Side-chain replacements in an antibody Fv against a PTS EIIA type-4 domain-containing protein

Target, a PTS EIIA type-4 domain-containing protein from Bacillota: MEKRTIIACHGWLAEGFKSSLNLIVGEIPNLQTLNCFVTPEFDIEKSVEKIFSEPDIKNFDIYVFTDIMGGSVNNAFVKQLEKHSFHLFTNINLAMLIDHFLSHEDAEKLFEKIEKGEFRQIFCNHLLHDSSKWSVDDI

Starting Fv: VH: EVQLQQSGAELVRAGSSVKMSCKASGYTFTDFNMNWVKQRPGQGLEWIGYINPRKGKTKYNEKFKGKTTLTVDKSSSTAYMQLRSLTSEDSAVYFCARSNGTTRYLAMAYWGQGTTLTVSS VL: DIQMTQTTSSLSASLGDRVTISCRASQDVLNNLNWYQQKPDGTVKLLIYYLNILKSGVPSRFSGSGSGTDYSLTISNLEQEDIATYFCQQNFRGPVTFGGGTKLEIK

Folding the sequences together gives this model.
């Protein structure tokens, strides 16, 4: 089943992700961005409902990536899980998105990578300044 | 309308096995995981496991590995739970409950009416 | 395993009251907290999922809140049909676990 990806974020962040992905990955088929709340007329609930109302939507393995856990964009897609089958991720970053487009793996594998921390934030100063003494007991 | 109809009450002897059913209707059976939950009298709810009806993949609470087997019949949209080597500790109400999808850890959106199991010595 | 604790096992309130039922997790569950209602006849229904999203058809007098390890279910105008036992449940990590339940009675 062919994948369809939706990146939905506050402001122009989703378009920013697309711009970076095009640079790193190249042209990406079946990618949709949703730039939320960029106009006063924007309605998140209607926009999300419109996506799942498209005639051929059930023909895709659907992946949705949102910016902030528990934010209005994330919650609007969480509500759609009552009616629709898709894979929903939040607190996204560029590394996760690159892996999604370059791997030929299913959603279960992406979830496993997230759980292992493959895309986690790293505080680089600890790696550079205190590499000799990393211990739970020293905290 | 989503409905989960469970099989009737069971009275069985200790040491035997039992298989109970959960017939689903009102949705595409293979789109959602089916969970099973145990409730002993006067006690809370205990998750047994789930089955992904599309792939047949199961996940069990470690407490119930070896005790339980979860299966499905796609053609009848029916989920089954078998309990083996029954003891009095297995006397409980057992629920089937449909999750909101096929990913691992979803809320249990729709519940069956429960099947009462009584294990006699 | 993530332990879910509801220290109040039984609660009495009057019709029209605002009632709060508490739940504590042994670790942060990142909004993966749900609330269920079990009526006296044994039927179980999902009320709230993903911390604070109401299941379709659930009255708006129910609300969920919390952060970190502390979570609450609030009923803002208690009605007779709200007599039930209420369970919190985490679905962040397996095994899925439930709180011990809080039985709500009308004075």
């Amino acid at each position: 089943m062919e994948k369809r990806t939706i990146i939905a974020c506050h402001g122009w962040l989703a378009e920013g992700f697309k711009s970076s992905l095009n640079l790193i990955v190249g042209e990406i088929p079946n990618l949709q961005t949703l730039n939320c709340f960029v106009t006063p007329e924007f309605d998140i609930e209607k926009s999300v409902e419109k996506i799942f109302s498209e005639p051929d939507i059930k023909n895709f393995d659907i992946y949705v990536f949102t910016d902030i856990m528990g934010g209005s964009v994330n919650n609007a897609f969480v509500k759609q899980l009552e009616k629709h089958s898709f894979h929903l991720f939040t607190n996204i970053n560029l590394a996760m998105l690159i892996d999604h487009f370059l791997s030929h793996e299913d959603a279960e594998k992406l979830f496993e990578k997230i759980e292992k921390g493959e895309f986690r934030q790293i505080f680089c100063n600890h790696l550079l300044h205190d590499s000799s003494k990393w211990s739970v007991d020293d905290i | 309308e989503v409905q989960l109809q469970q099989s009737g009450a069971e009275l069985v002897r200790a040491g035997s096995s039992v298989k109970m059913s959960c017939k689903a209707s009102g949705y595409t059976f293979t789109d959602f995981n089916m969970n099973w939950v145990k409730q002993r009298p006067g006690q809370g709810l205990e998750w047994i496991g789930y089955i992904n009806p599309r792939k047949g993949k199961t996940k069990y609470n470690e407490k119930f590995k070896g005790k339980t087997t979860l299966t499905v019949d796609k053609s009848s949209s029916t989920a089954y739970m078998q309990l083996r080597s029954l003891t009095s500790e297995d006397s409980a109400v057992y629920f089937c409950a449909r999750s909101n999808g096929t990913t691992r850890y979803l809320a249990m959106a729709y519940w069956g009416q429960g099947t009462t199991l009584t294990v006699s010595s | 395993d993530i332990q879910m604790t509801q220290t109040t096992s039984s609660l009495s309130a009057s019709l029209g009251d605002r009632v709060t039922i508490s739940c504590r997790a042994s670790q942060d569950v990142l909004n993966n907290l749900n609330w269920y209602q079990q009526k006296p006849d044994g039927t179980v229904k999902l009320l709230i999922y993903y911390l604070n999203i109401l299941k379709s058809g659930v009255p708006s007098r129910f609300s969920g809140s919390g952060s970190g390890t502390d979570y609450s279910l609030t009923i803002s105008n208690l009605e007779q049909e709200d007599i039930a036992t209420y369970f919190c449940q985490q679905n962040f990590r397996g095994p899925v676990t439930f709180g011990g339940g809080t039985k709500l009675e009308i004075k």

Every binding effect and structure here is inferred by computation, not observed. Numbering is sequential along each chain; binder residues carry VH or VL, and unprefixed residues are the target's.

The site is largely helical. At the start, VL CDR2 and its neighboring framework lie along Asn74, Asn75, Val78, Lys79 and Glu82, while VL CDR1 meets Met69 in a loop. VH CDR3 reaches Phe111 and the surrounding acidic patch of Glu108, Glu112 and Glu115.

Variant 1. VL Tyr49Met + VL Ile53Arg. The framework tyrosine lies against Val78 and hydrogen-bonds to Glu82; the CDR2 isoleucine contacts Asn75, Val78 and Lys79. Predicted affinity decreases sharply from the starting design, which remains the running best. No reliable binding mode emerges. Methionine lacks the tyrosine hydroxyl and arginine brings positive charge near Lys79, so either could be responsible.

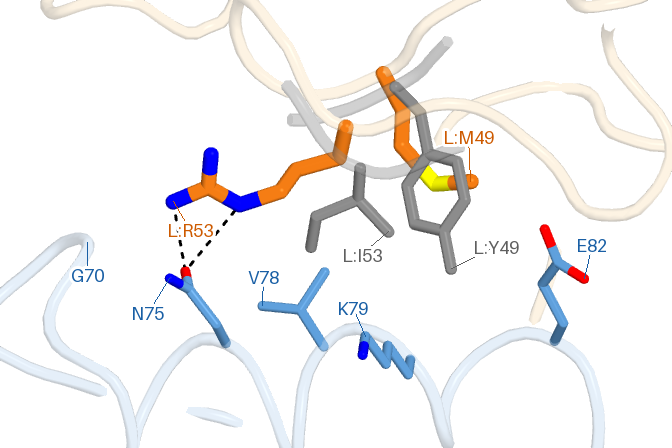
VL Tyr49Met + VL Ile53Arg near Asn75, Val78, Lys79 and Glu82, with old side chains gray, new ones orange and target residues blue. Each close-up shows one of several predicted models, with close polar atoms joined by dashes; the discussion ignores those that don't recur across predictions.

Variant 2. VH Arg104Lys. This CDR3 arginine rests on Phe111 and forms salt bridges with Glu108, Glu112 and Glu115. Predicted affinity is essentially unchanged, and arginine stays. Lysine keeps the Phe111 contact and the Glu112 bridge, suggesting that a long cationic side chain suffices without engaging every glutamate.

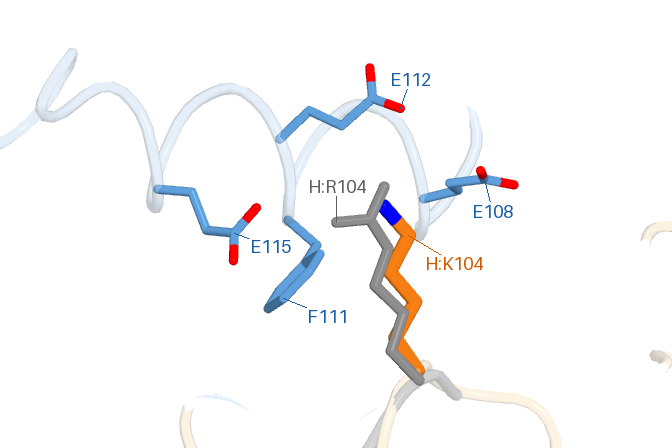
VH Arg104Lys beside Glu108, Phe111, Glu112 and Glu115.

Variant 3. VH Phe32Leu + VH Arg104Ile. The CDR1 phenylalanine only grazes Leu81, while the arginine engages the acidic patch. The result is a large predicted loss, and the pair is dropped. The Fv cannot be placed confidently. Losing the salt bridges is a plausible cause, but an aromatic ring disappears at the same time.

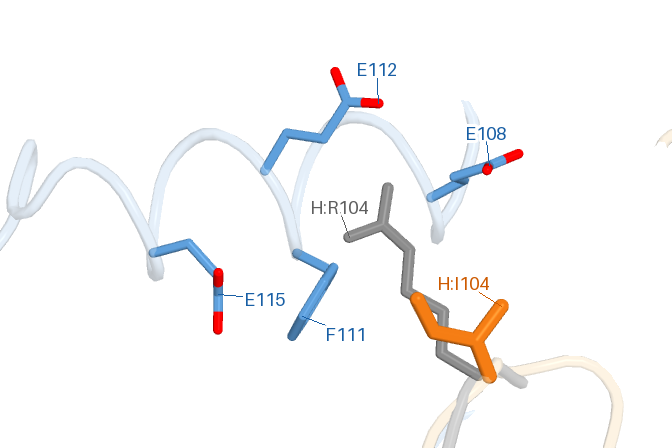
VH Arg104Ile with Glu108, Phe111, Glu112 and Glu115.

Variant 4. VL Tyr50Gly. This CDR2 tyrosine sits against Asn74 and Val78 and hydrogen-bonds to Asn74. The replacement is expected to hurt badly and is discarded. The modelled complex becomes uncertain. Glycine removes both ring and hydroxyl, probably leaving a gap over the helix, and may also loosen the loop.

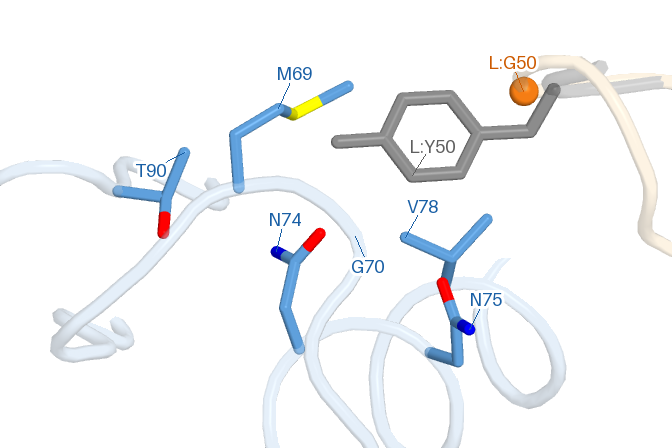
VL Tyr50Gly near Met69, Asn74, Asn75 and Val78.

Variant 5. VH Asn100Leu. The CDR3 asparagine makes only marginal contact with Leu81. Predicted affinity increases, and this becomes the running best. Leucine settles against Leu81 and Glu82; elsewhere, VH Thr103 gains contact with Phe111 and VH Lys57 loses its salt bridge to Glu108. A nonpolar side chain likely covers Leu81 and the aliphatic part of Glu82 better than an amide does.

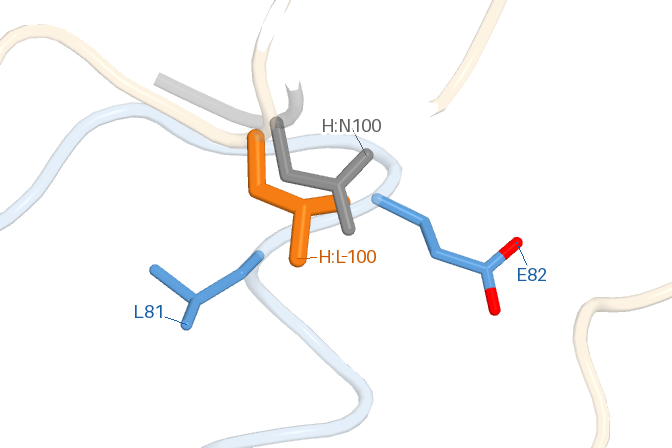
VH Asn100Leu beside Leu81 and Glu82.

Variant 6. VH Phe32Leu. In the running best, the ring skims Leu81, Glu82, Lys83 and His84. Predicted affinity decreases steeply, so phenylalanine stays. Leucine has no persistent target contact. The contacts of VH Asp31's packing with Ser85 and of VH Thr103 with Phe111 vanish, as does the hydrogen bond from VH Arg98 to the Glu82 backbone. Despite its light touch, the ring may brace the neighboring loops, which also cautions against blaming variant 3 on charge alone.

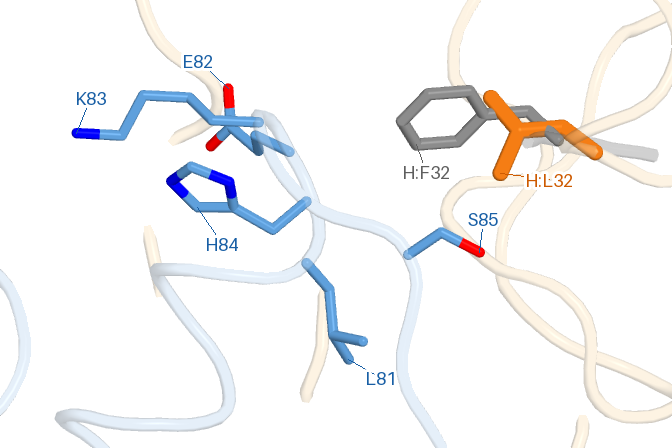
VH Phe32Leu alongside the stretch from Leu81 to Ser85.

Variant 7. VH Asp31Met + VL Lys55Asn. The CDR1 aspartate touches Ser85 and hydrogen-bonds to it through the backbone; the CDR2 lysine lies against Glu82. Together they bring a large predicted loss, and neither is kept. There is no dependable pose to inspect. Methionine may suit the polar Ser85 poorly, or removing positive charge beside Glu82 may be costly.

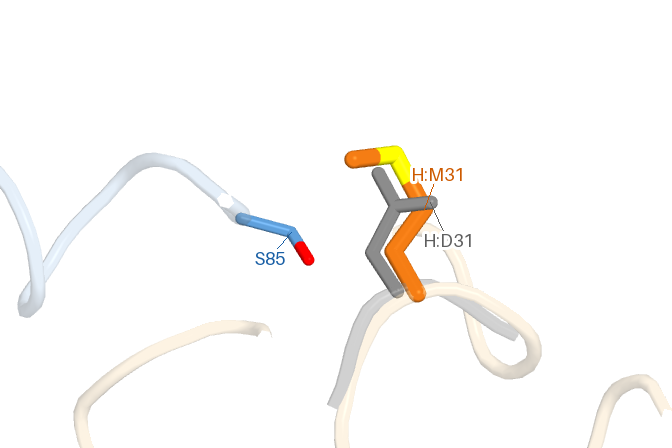
VH Asp31Met near Ser85, with the variant laid onto the earlier design's pose.

Variant 8. VH Asp31Gly + VL Leu30Ile. The aspartate contacts Ser85, and the CDR1 leucine leans on Met69. This pair is expected to hurt greatly, leaving the running best as it is. The binding orientation is unresolved. Glycine's flexibility or isoleucine's branching near the backbone could disturb their respective loops, but the effects cannot be separated.

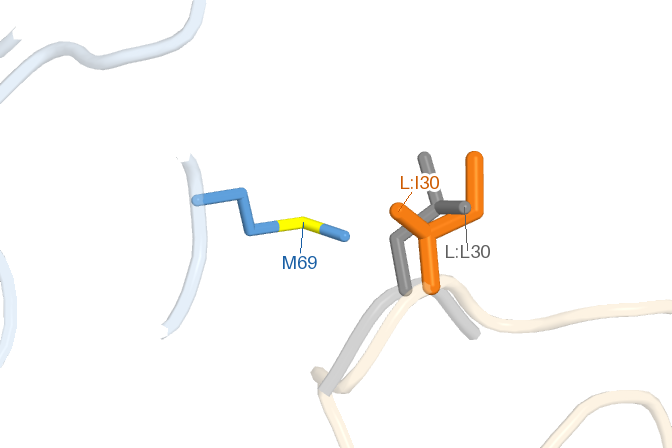
VL Leu30Ile next to Met69.

Variant 9. VH Phe32Trp + VL Asn32Phe. The VH phenylalanine brushes Leu81 through His84, while the VL CDR1 asparagine has no stable target contact. A predicted gain makes this the running best. Tryptophan presses against Leu81, Lys83 and His84, and VL Phe32 reaches Met69. Added nonpolar burial at either site may outweigh what is lost: VH Asp31 packing against Ser85, the VH Arg98 bond to Glu82, and the VH Thr103 contact with Phe111.

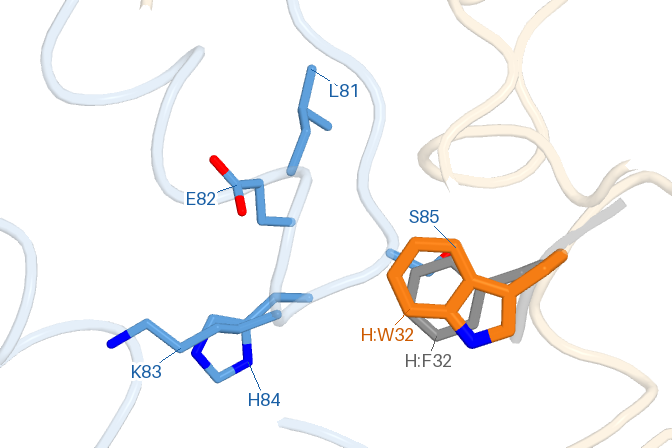
VH Phe32Trp with Leu81, Glu82, Lys83, His84 and Ser85.

Variant 10. VH Trp32Phe + VH Thr102Ala. The tryptophan covers Leu81, Lys83 and His84; the CDR3 threonine hardly reaches Ser85 and His87. The pair is expected to help, and both replacements enter the running best. The restored phenylalanine contacts His84, and alanine meets Leu81. VH Asp31 and VH Arg98 recover their lost contacts, and the VH Gly101 backbone gains a hydrogen bond to Ser85, though VH Arg104 loses packing against Glu108. The smaller side chains may let CDR3 sit closer, but neither can be credited alone.

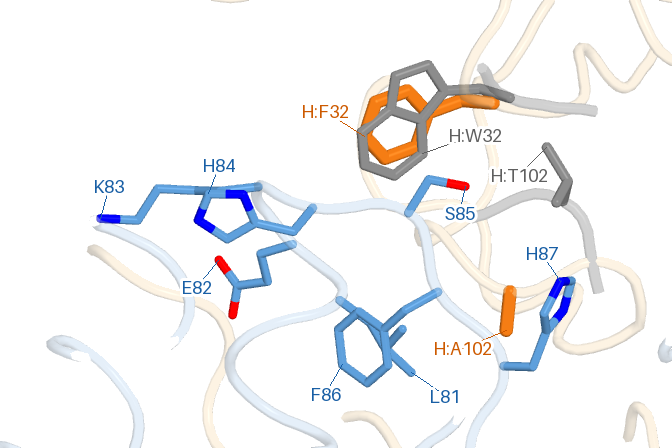
VH Trp32Phe + VH Thr102Ala along the stretch from Leu81 to His87.

Variant 11. VL Leu30Trp + VL Phe32Tyr. Both existing CDR1 residues touch Met69. Predicted affinity holds about level, and the pair is not adopted. Both new rings also contact Met69, while VL Tyr50 loses its own contact there. The extra bulk may simply redistribute packing around an already covered methionine.

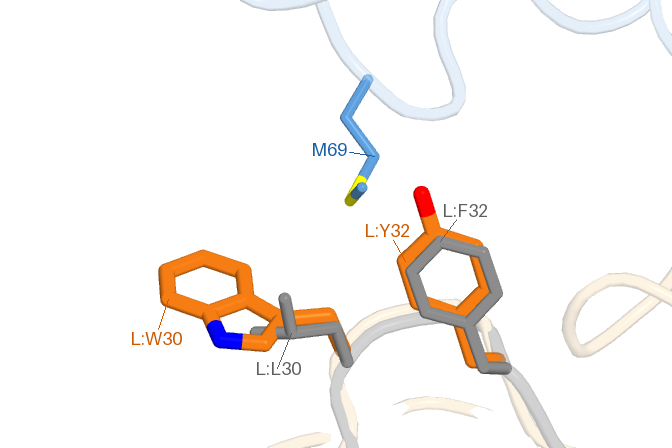
VL Leu30Trp + VL Phe32Tyr around Met69.

Variant 12. VH Phe32Leu + VL Tyr49Lys. The phenylalanine rests on His84; the tyrosine covers Val78 and hydrogen-bonds to Glu82. A large predicted loss follows, and both aromatics stay. No trustworthy pose is found. VH Phe32Leu was already costly alone, so lysine's share is unknown, although it is probably a poor substitute for a ring over Val78.

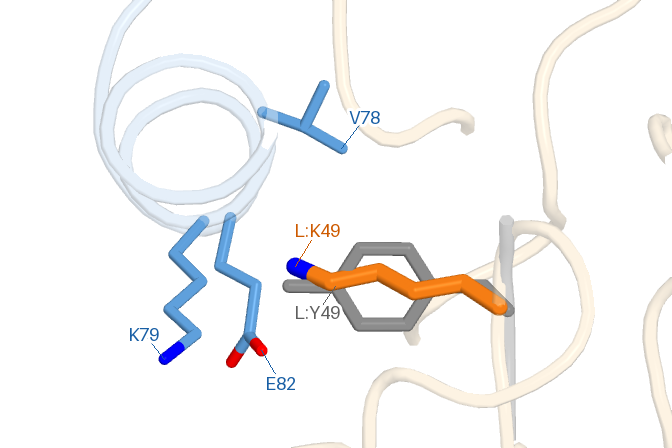
VL Tyr49Lys near Val78, Lys79 and Glu82, with the variant laid onto the earlier design's pose.

Variant 13. VH Arg104Lys. Arginine now bridges to Glu108 and Glu115 while lying on Phe111. No appreciable change in affinity is predicted, and the running best stands. Lysine retains Phe111 and the Glu108 bridge, while the VH Gly101 bond to Ser85 drops out. Its partner differs from that in variant 2, suggesting that the patch accepts positive charge in several arrangements.

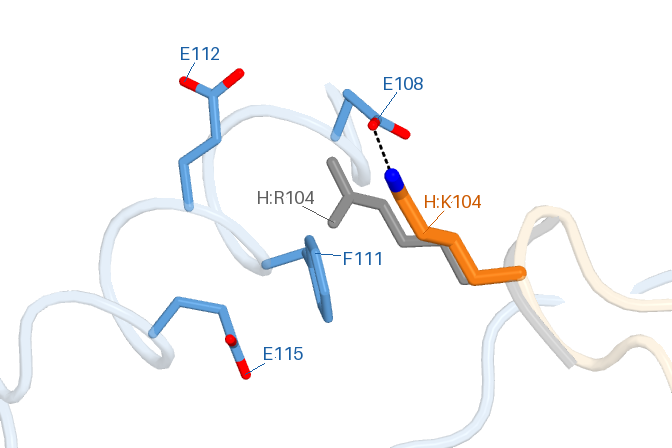
VH Arg104Lys among Glu108, Phe111, Glu112 and Glu115.

Variant 14. VH Phe32Asp + VH Arg104Pro. The ring contacts His84, and the arginine engages Glu108, Phe111 and Glu115. Predicted affinity decreases greatly, and the pair is set aside. The pose shifts: aspartate just grazes Ser85, and proline keeps only Phe111. VH Lys55 and VH Lys57 gain salt bridges to Asp106 and Glu108, respectively, but hydrogen bonds from VH Arg98 to Glu82 and from VH Gly101 to Leu81 and Ser85 are lost. The new ion pairs apparently cannot compensate for unseating CDR3.

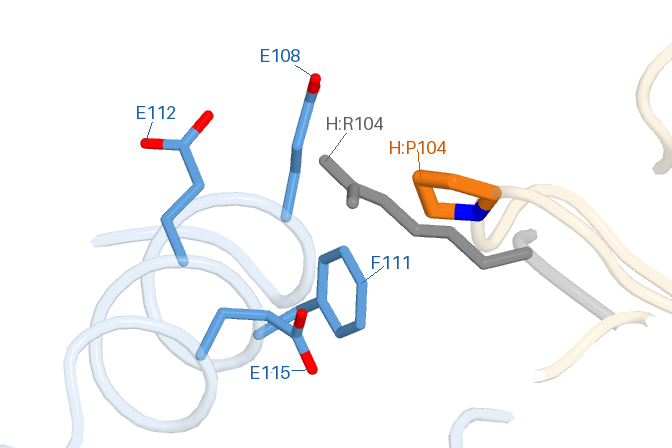
VH Arg104Pro beside Glu108, Phe111, Glu112 and Glu115.

Variant 15. VH Leu100Trp + VL Arg93Lys. The leucine sits against Leu81 and Glu82; the VL CDR3 arginine has no lasting target contact. The combination is expected to hurt severely and is not carried forward. Tryptophan still contacts both residues, and lysine remains disengaged. VH Tyr110 gains a hydrogen bond to Glu82 as VL Tyr49 loses its own, while VH Gly101 loses its Ser85 bond and VH Ala102 leaves Leu81. Crowding by the indole seems the likelier cause, though it is not tested alone.

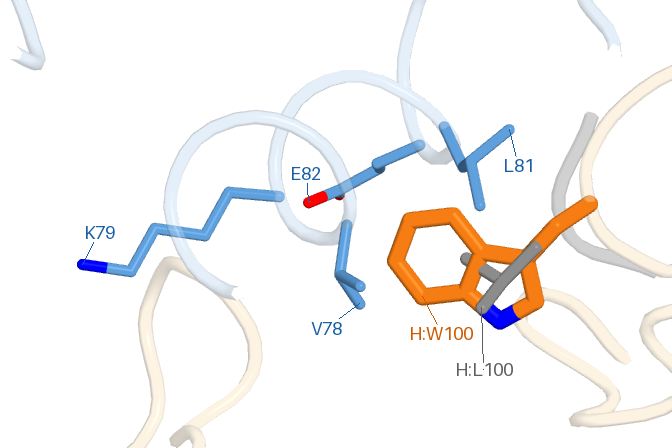
VH Leu100Trp near Val78, Lys79, Leu81 and Glu82.

The overall best is variant 10, a large predicted gain over the start. It differs from the starting Fv by VH Asn100Leu + VH Thr102Ala + VL Asn32Phe.

Final Fv: VH: EVQLQQSGAELVRAGSSVKMSCKASGYTFTDFNMNWVKQRPGQGLEWIGYINPRKGKTKYNEKFKGKTTLTVDKSSSTAYMQLRSLTSEDSAVYFCARSLGATRYLAMAYWGQGTTLTVSS VL: DIQMTQTTSSLSASLGDRVTISCRASQDVLNFLNWYQQKPDGTVKLLIYYLNILKSGVPSRFSGSGSGTDYSLTISNLEQEDIATYFCQQNFRGPVTFGGGTKLEIK

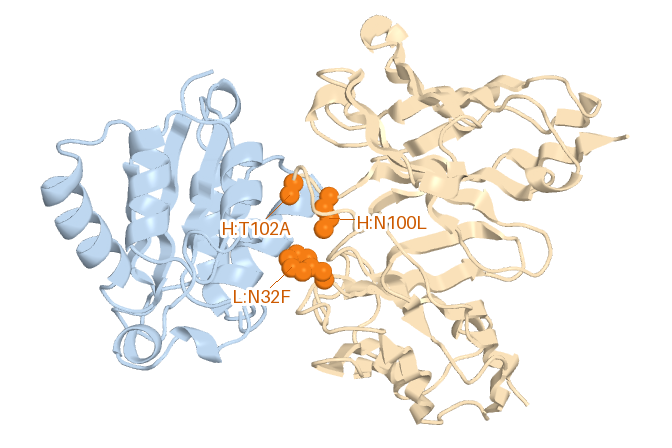
The whole final complex, with the target pale blue, the binder pale orange and side chains that differ from the start as orange spheres.

The predictions favor a close, nonpolar fit around Leu81. Leucine at VH 100 has the clearest support, and alanine at VH 102 fits as part of a favorable pair. Between them, VH Gly101 makes backbone hydrogen bonds to Leu81, Ser85 and Phe86. VH 32 appears to need an aromatic ring, even when its direct contacts are light. At VH 104, either arginine or lysine suits Phe111 and the nearby glutamates.

On VL, the favored design covers Met69 with a hydrophobic residue at position 30 and an aromatic at 32, with no predicted benefit from enlarging both. It keeps VL Tyr50 against Asn74 and Val78. On the weaker evidence of paired replacements, it is also prudent to keep VL Tyr49, VL Ile53 and VL Lys55 along that helix, and VH Asp31 beside Ser85. The predictions argue against stripping the interface rings, removing positive charge from the acidic patch, or overfilling VH 100.